# Shaping an antibody against a mannose-6-phosphate receptor domain

The target is one domain of the bovine cation-independent mannose-6-phosphate receptor. Its site consists mostly of loops, with a few strand residues.

Target sequence: LLCGVSDGKQRFDLSALARHSELEQNWEAVDGSQREAEKKHFFINICHRVLQTGQARGCPEDAAVCAVDKNGSKNLGRFISSPTREKGNIQLSYSDGDECGGGQKIITNITLMCKPGDLESAPVLTTSRADGCFYEFEWRTAAACVL

Starting antibody Fv: VH: QVQLVQSGAEVKKPGASVKVSCKAFGYTFTDYYLHWVRQAPGQGLEWVGWINPNSGGTNYAQKFKGRVTMTRDTSISTAYMELSRLRSDDTAVYYCARDEGYSYGFFDYWGQGTMVTVSS VL: DIQMTQSPSSVSASVGDRVTIACRASQSISSYLNWYQQRPGKAPQLLIYAASSLQSGVPSRFSGSGSGTDFTLTINSLQPEDFATYYCQQSYRWPYTFGGGTKLEIK

The two are predicted to dock like this:
Amino acid sequence: LLCGVSDGKQRFDLSALARHSELEQNWEAVDGSQREAEKKHFFINICHRVLQTGQARGCPEDAAVCAVDKNGSKNLGRFISSPTREKGNIQLSYSDGDECGGGQKIITNITLMCKPGDLESAPVLTTSRADGCFYEFEWRTAAACVL
Amino acid sequence: QVQLVQSGAEVKKPGASVKVSCKAFGYTFTDYYLHWVRQAPGQGLEWVGWINPNSGGTNYAQKFKGRVTMTRDTSISTAYMELSRLRSDDTAVYYCARDEGYSYGFFDYWGQGTMVTVSS
Amino acid sequence: DIQMTQSPSSVSASVGDRVTIACRASQSISSYLNWYQQRPGKAPQLLIYAASSLQSGVPSRFSGSGSGTDFTLTINSLQPEDFATYYCQQSYRWPYTFGGGTKLEIK
Repeated sequence: LLCGVSDGKQRFDLSALARHSELEQNWEAVDGSQREAEKKHFFINICHRVLQTGQARGCPEDAAVCAVDKNGSKNLGRFISSPTREKGNIQLSYSDGDECGGGQKIITNITLMCKPGDLESAPVLTTSRADGCFYEFEWRTAAACVL
Repeated sequence: QVQLVQSGAEVKKPGASVKVSCKAFGYTFTDYYLHWVRQAPGQGLEWVGWINPNSGGTNYAQKFKGRVTMTRDTSISTAYMELSRLRSDDTAVYYCARDEGYSYGFFDYWGQGTMVTVSS
Repeated sequence: DIQMTQSPSSVSASVGDRVTIACRASQSISSYLNWYQQRPGKAPQLLIYAASSLQSGVPSRFSGSGSGTDFTLTINSLQPEDFATYYCQQSYRWPYTFGGGTKLEIK
């Protein structure tokens, strides 16, 4: 698996966003559409499984995105596919997450958009499908800029 | 008012099994992990493992894997810990404790403890 | 596993004294450190969570501080009912682990 994408003319590398050590922190997003006590927290890593520390300590070992709430944690997708170019952006699709009904498994897409000079911004939840099987985040970051 | 009530003291011989119960009152049983923690006489606290009462999922400390089984019956809000192939160094008070959940992982309520004595 | 080291293992002090108890983690645990009091013959009771947050109903003479690897529990103006053993516990990752305990004896 690669943590980047090339189309023969342009090259992109997301590895600066990867968190490998338990001394680092997962990227985080919160679903603010819920009441404070019922809020769902998302822990995200790039090209790597989430670090199982803090509130993410109960996350499934192989999750690249993990949702945590009062009822436990869920695997929202694994890093098993390399990033792709999509409409001028970079898409990272994490698949083979937990079962979510009807034989389906959860998929999470992260759309990374170039924002020069900003390496420490955060992903934002943009879609949470009602059946619980699909999540989408957007992320403006310098890491998504052409090399 | 949250309360955890455990079964009574047990005396067992080496090689036997023991099953300790922990009945929950005053909260939604399936919303919180329950942990088991033991304390040998005059010793400190030792984590045994947890059960998620909602799913039945468990996680055991390595030392107890293969000898401990944690279960629950959600219809009576009761968790169980069974420890098999007992030996004298399993003599301890066994506590159940409620994990507050997804934030800081503290035990806000504890059962009264169940003394398990393993002797010839 | 994350080892938790408490010191001292025991302390003898008088009513009104200020007592501090140290807890050290073998790796950074951020603020995922909790303190419990255990009176003789009783189950442990939560005092402090998240390194410094006082549990409801706990007297204000108890306080916690620290982050990373080094943590302290402080009891200001020791009272007779504070005779107990105190444990720290990390919740940064599985398995949860406890310090060895500090037995507080009142003169």

Numbering is sequential along each chain, following no antibody scheme. All structures and outcomes here are computed rather than measured. Each mutant is compared with the template, the best design so far.

## The third loops and their neighbors

What does heavy-chain p.Glu100Asp/p.Gly101Phe with light-chain p.Trp94Ile do?

It is predicted to improve binding greatly and becomes the template. The starting antibody has no reliable placement, whereas heavy-chain Phe101 now lies against target Gly58 and Gly72, its backbone hydrogen-bonding to Arg57. Heavy-chain Asp100 makes no lasting contact, and light-chain Ile94 only grazes target Arg57. The ring may supply missing surface, though no edit is isolated.

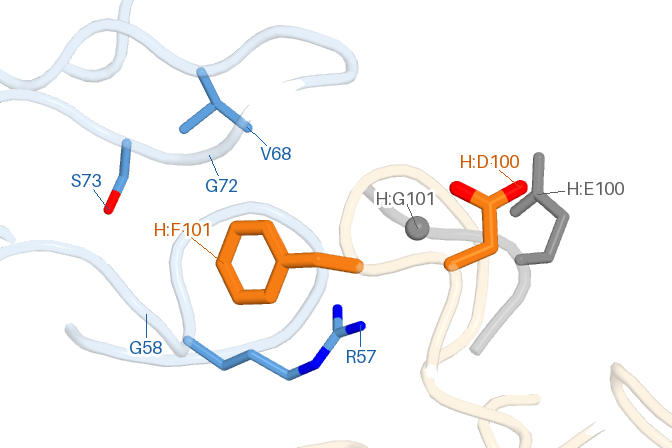
Heavy-chain p.Glu100Asp/p.Gly101Phe near target Arg57, Gly58 and Gly72, with old side chains gray, new ones orange and target residues blue. Throughout, dashed lines are the polar contacts of just the one model drawn; the text goes by what most predictions agree on, which may be fewer bonds.

How does heavy-chain p.Asn59Arg/p.Phe101Trp fare?

It comes out far ahead in the prediction and is kept. Unlike asparagine, the longer heavy-chain Arg59 hydrogen-bonds to the target backbone at Gly58 and Cys59. Heavy-chain Trp101 trades target Gly58 for the hydrophobic strand residue Val68. Either edit could account for the gain.

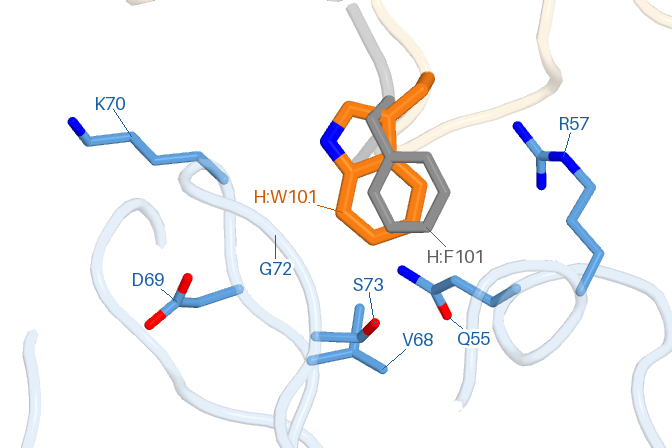
Heavy-chain p.Phe101Trp near target Arg57, Val68 and Gly72.

What about heavy-chain p.Asp31Gln/p.Arg59Thr/p.Tyr102Trp with light-chain p.Tyr92Gln/p.Arg93Ser?

The calculation disfavors this mutant, so the template stands. Heavy-chain Thr59 loses arginine's bonds to the target backbone, and Trp102 loses tyrosine's hydrogen bond to target His41. Light-chain Ser93 gives up a salt bridge with target Glu22. Any of these polar losses might matter.

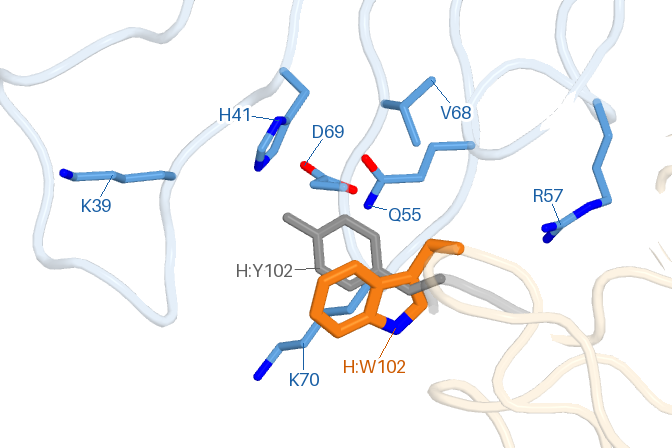
Heavy-chain p.Tyr102Trp near target His41, Asp69 and Lys70.

What follows from heavy-chain p.Lys65Gln/p.Asp99Glu/p.Asp100Pro/p.Phe106Leu with light-chain p.Ser30Arg?

This mutant is expected to be a stronger binder and becomes the template. Heavy-chain Glu99, one carbon longer than aspartate, gains a salt bridge with target Arg57, while light-chain Arg30 newly reaches target Gln25. The other edited residues make no stable target contact. Together the edits apparently outweigh losses that include heavy-chain Trp101's backbone bond to target Arg57.

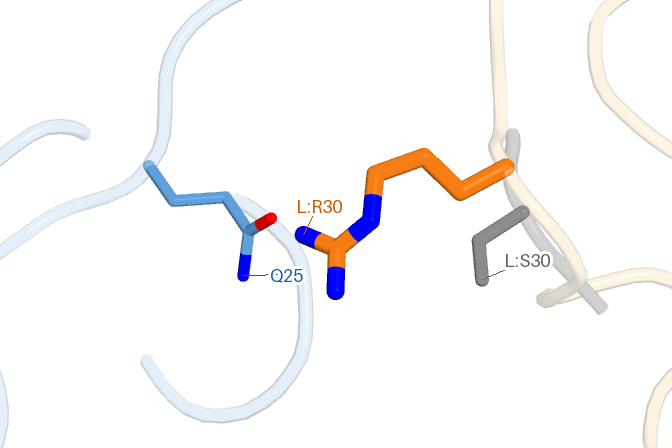
Light-chain p.Ser30Arg beside target Gln25.

## The middle of the third heavy-chain loop

Where does heavy-chain p.Ser103Thr/p.Leu106Phe land?

It falls behind in the prediction and is dropped. Heavy-chain Thr103 keeps serine's backbone bonds to target Gln55 and Arg57, and position 106 still has no steady partner. The contacts do not explain the decline.

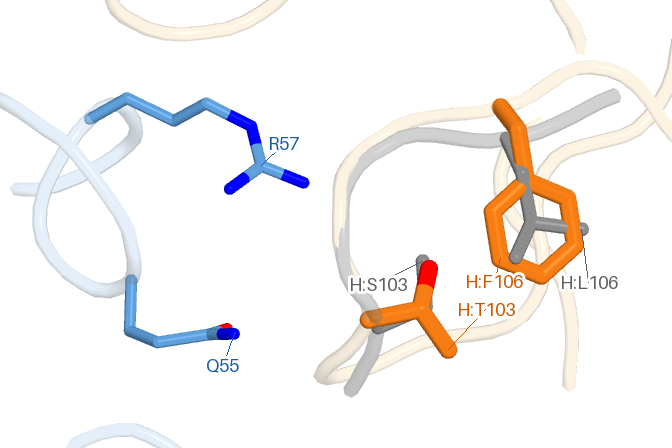
Heavy-chain p.Ser103Thr/p.Leu106Phe with target Gln55 and Arg57.

What happens with heavy-chain p.Trp101Ser/p.Tyr102Ser/p.Leu106Phe?

It is predicted to impair binding severely and is discarded. In the template, heavy-chain Trp101 covers target Val68, Asp69 and Lys70, while heavy-chain Tyr102 meets target His41 and Gln55. The mutant cannot be placed reliably, plausibly because small serines cannot replace two broad rings.

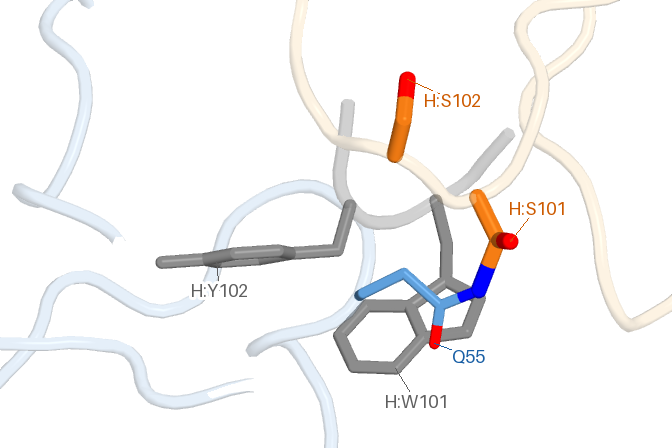
Heavy-chain p.Trp101Ser/p.Tyr102Ser near target Gln55, with the old binder laid onto the new pose.

## The light-chain side of the interface

How does heavy-chain p.Tyr109Ser with light-chain p.Ser28Trp compare?

It is superior by the score, and both edits carry forward. Light-chain Ser28 only brushes target Leu23, but tryptophan rests against both Glu22 and Leu23. Neither residue at heavy-chain 109 steadily touches the target. Added nonpolar contact is a reasonable explanation, although the edits are not tested separately.

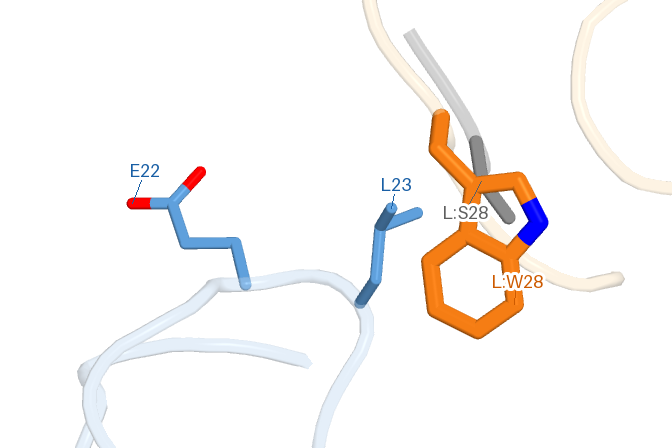
Light-chain p.Ser28Trp beside target Glu22 and Leu23.

What does light-chain p.Trp28Tyr/p.Ser31Asn/p.Tyr92Trp do?

The prediction is essentially unchanged, and the template stays. Light-chain Tyr28 still covers target Glu22 and Leu23, and position 31 remains unengaged. Light-chain Trp92 loses a hydrogen bond to target Glu22's backbone but retains Thr53 and Gly54. Either ring seems adequate at light-chain 28 and 92.

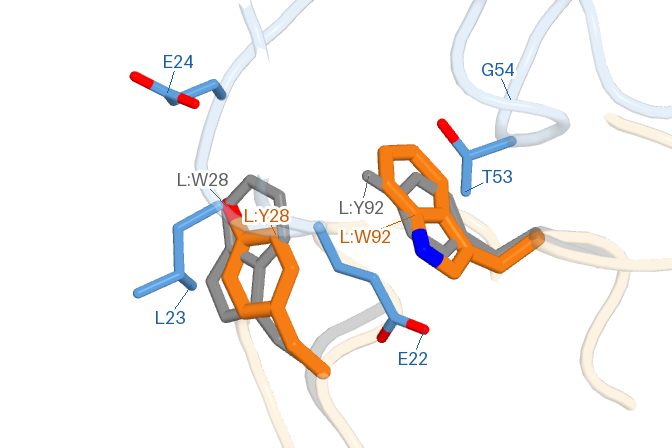
Light-chain p.Trp28Tyr/p.Tyr92Trp near target Glu22, Leu23, Thr53 and Gly54.

And light-chain p.Arg93His alone?

The mutant is expected to be a weaker binder and is set aside. Histidine still touches target Glu22 and Thr53 and adds a hydrogen bond to Gln52's backbone, but the Glu22 salt bridge disappears. Being shorter and mostly neutral, it probably suits this acidic neighbor less well.

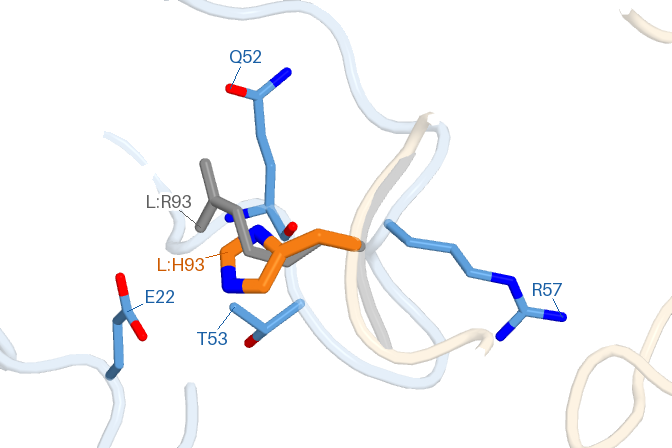
Light-chain p.Arg93His near target Glu22, Gln52 and Thr53.

How does light-chain p.Trp28Tyr/p.Tyr92Trp/p.Arg93Lys fare?

It comes out about level in the prediction and is not adopted. All three positions lose contact with target Glu22, while contacts with Leu23, Thr53 and Gly54 persist. Here the salt bridge vanishes without evident cost, so its loss may not fully explain the histidine result.

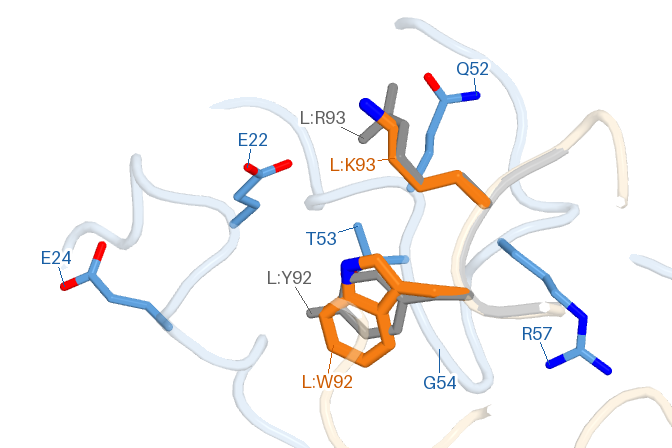
Light-chain p.Tyr92Trp/p.Arg93Lys near target Glu22, Thr53 and Gly54.

What about just light-chain p.Tyr92Trp/p.Arg93Lys?

The calculation finds little difference, leaving the template in place. Light-chain Lys93 preserves arginine's salt bridge to target Glu22 this time, and light-chain Trp92 holds target Thr53 and Gly54 as tyrosine does. Similar chemistry appears to give a similar fit.

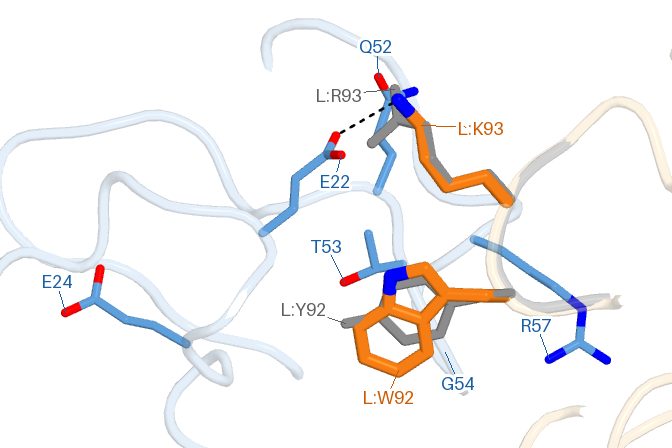
Light-chain p.Tyr92Trp/p.Arg93Lys with target Glu22, Gln52, Thr53 and Gly54.

Where does heavy-chain p.Leu106Phe with light-chain p.Arg93Lys land?

It is slightly favored by the calculation and becomes the template. Lysine keeps arginine's contacts, heavy-chain 106 stays unengaged, and light-chain Gln27 gains a hydrogen bond to target Glu22. The small advantage cannot be assigned to either edit.

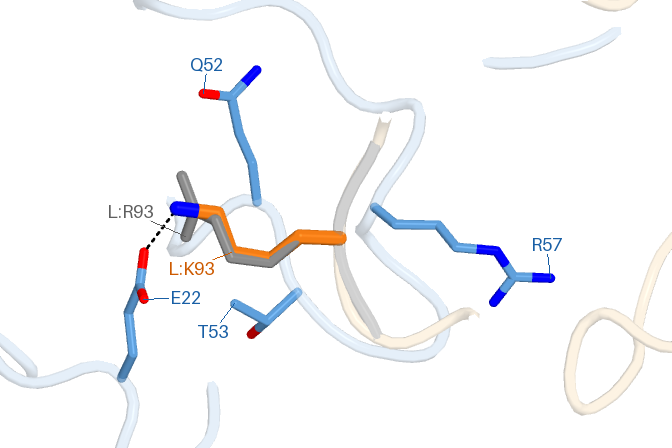
Light-chain p.Arg93Lys near target Glu22 and Thr53.

## Heavy-chain positions facing target Arg57 and Lys70

What follows from heavy-chain p.Gly105Gln?

It is far inferior by the score and is rejected. Glycine scarcely meets target Arg57, whereas glutamine lies against it, and contacts with target Lys70 and Asn71 rearrange. A side chain here may crowd the arginine or disturb a loop shape that needs glycine.

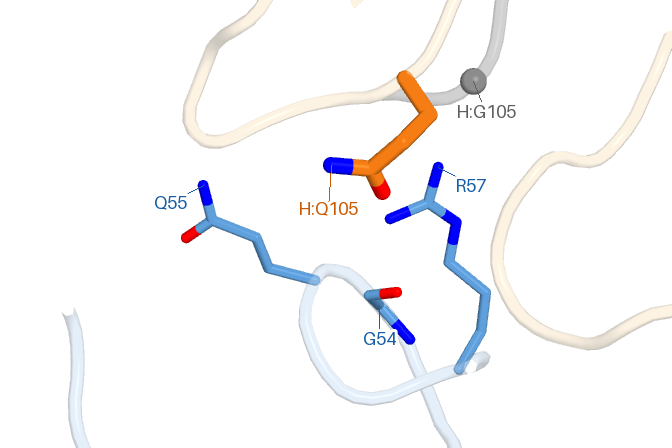
Heavy-chain p.Gly105Gln near target Gly54, Gln55 and Arg57.

What happens with heavy-chain p.Asn54Tyr?

The edit is predicted to impair binding and is not kept. Asparagine hydrogen-bonds to target Lys70's backbone, while tyrosine only rests on Lys70 and Asn71. Bulk seems a poor substitute for that bond.

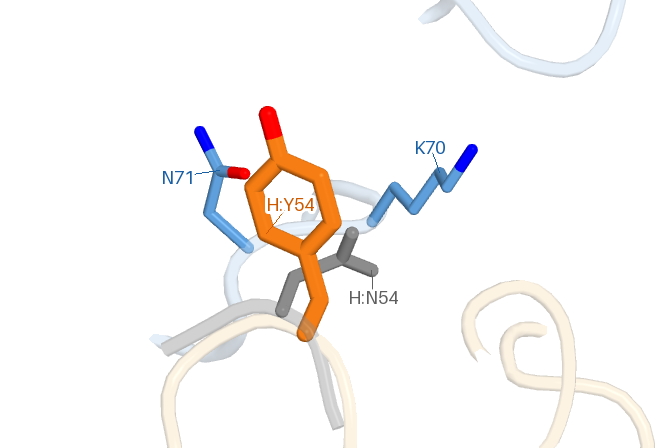
Heavy-chain p.Asn54Tyr beside target Lys70 and Asn71.

## The whole interface

The best design is the template reached with heavy-chain p.Leu106Phe and light-chain p.Arg93Lys. It is confidently placed and comes out far ahead of the start in the prediction.

Its sequence: VH: QVQLVQSGAEVKKPGASVKVSCKAFGYTFTDYYLHWVRQAPGQGLEWVGWINPNSGGTRYAQKFQGRVTMTRDTSISTAYMELSRLRSDDTAVYYCAREPWYSYGFFDSWGQGTMVTVSS VL: DIQMTQSPSSVSASVGDRVTIACRASQWIRSYLNWYQQRPGKAPQLLIYAASSLQSGVPSRFSGSGSGTDFTLTINSLQPEDFATYYCQQSYKIPYTFGGGTKLEIK

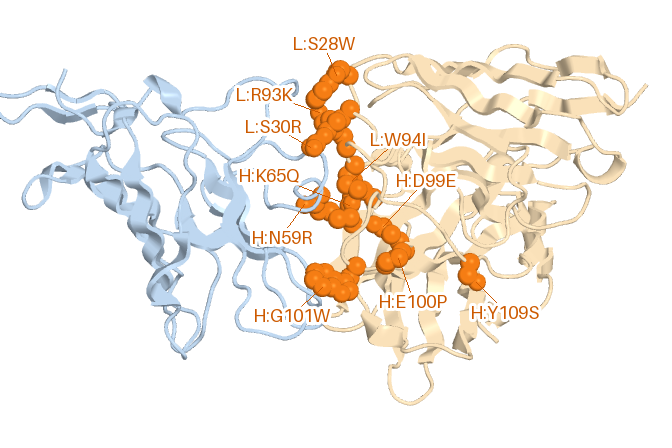
The final complex, with the target pale blue, the binder pale orange and side chains that differ from the start as orange spheres.

On the heavy chain, the predictions favor aromatic Trp101 and Tyr102 against target His41 and Val68 to Lys70, and acidic Glu99 opposite target Arg57. They also favor hydrogen-bond donors to the target backbone, supplied by heavy-chain Asn54 and Arg59.

On the light chain, they favor aromatics at 28 and 92, facing target Leu23 and Thr53 respectively, and arginine or lysine at 93 near target Glu22. Several of these preferences rest on combined edits.

The predictions argue against histidine at light-chain 93 and tyrosine at heavy-chain 54, and most strongly against shrinking both heavy-chain rings at 101 and 102 or replacing heavy-chain Gly105 with glutamine.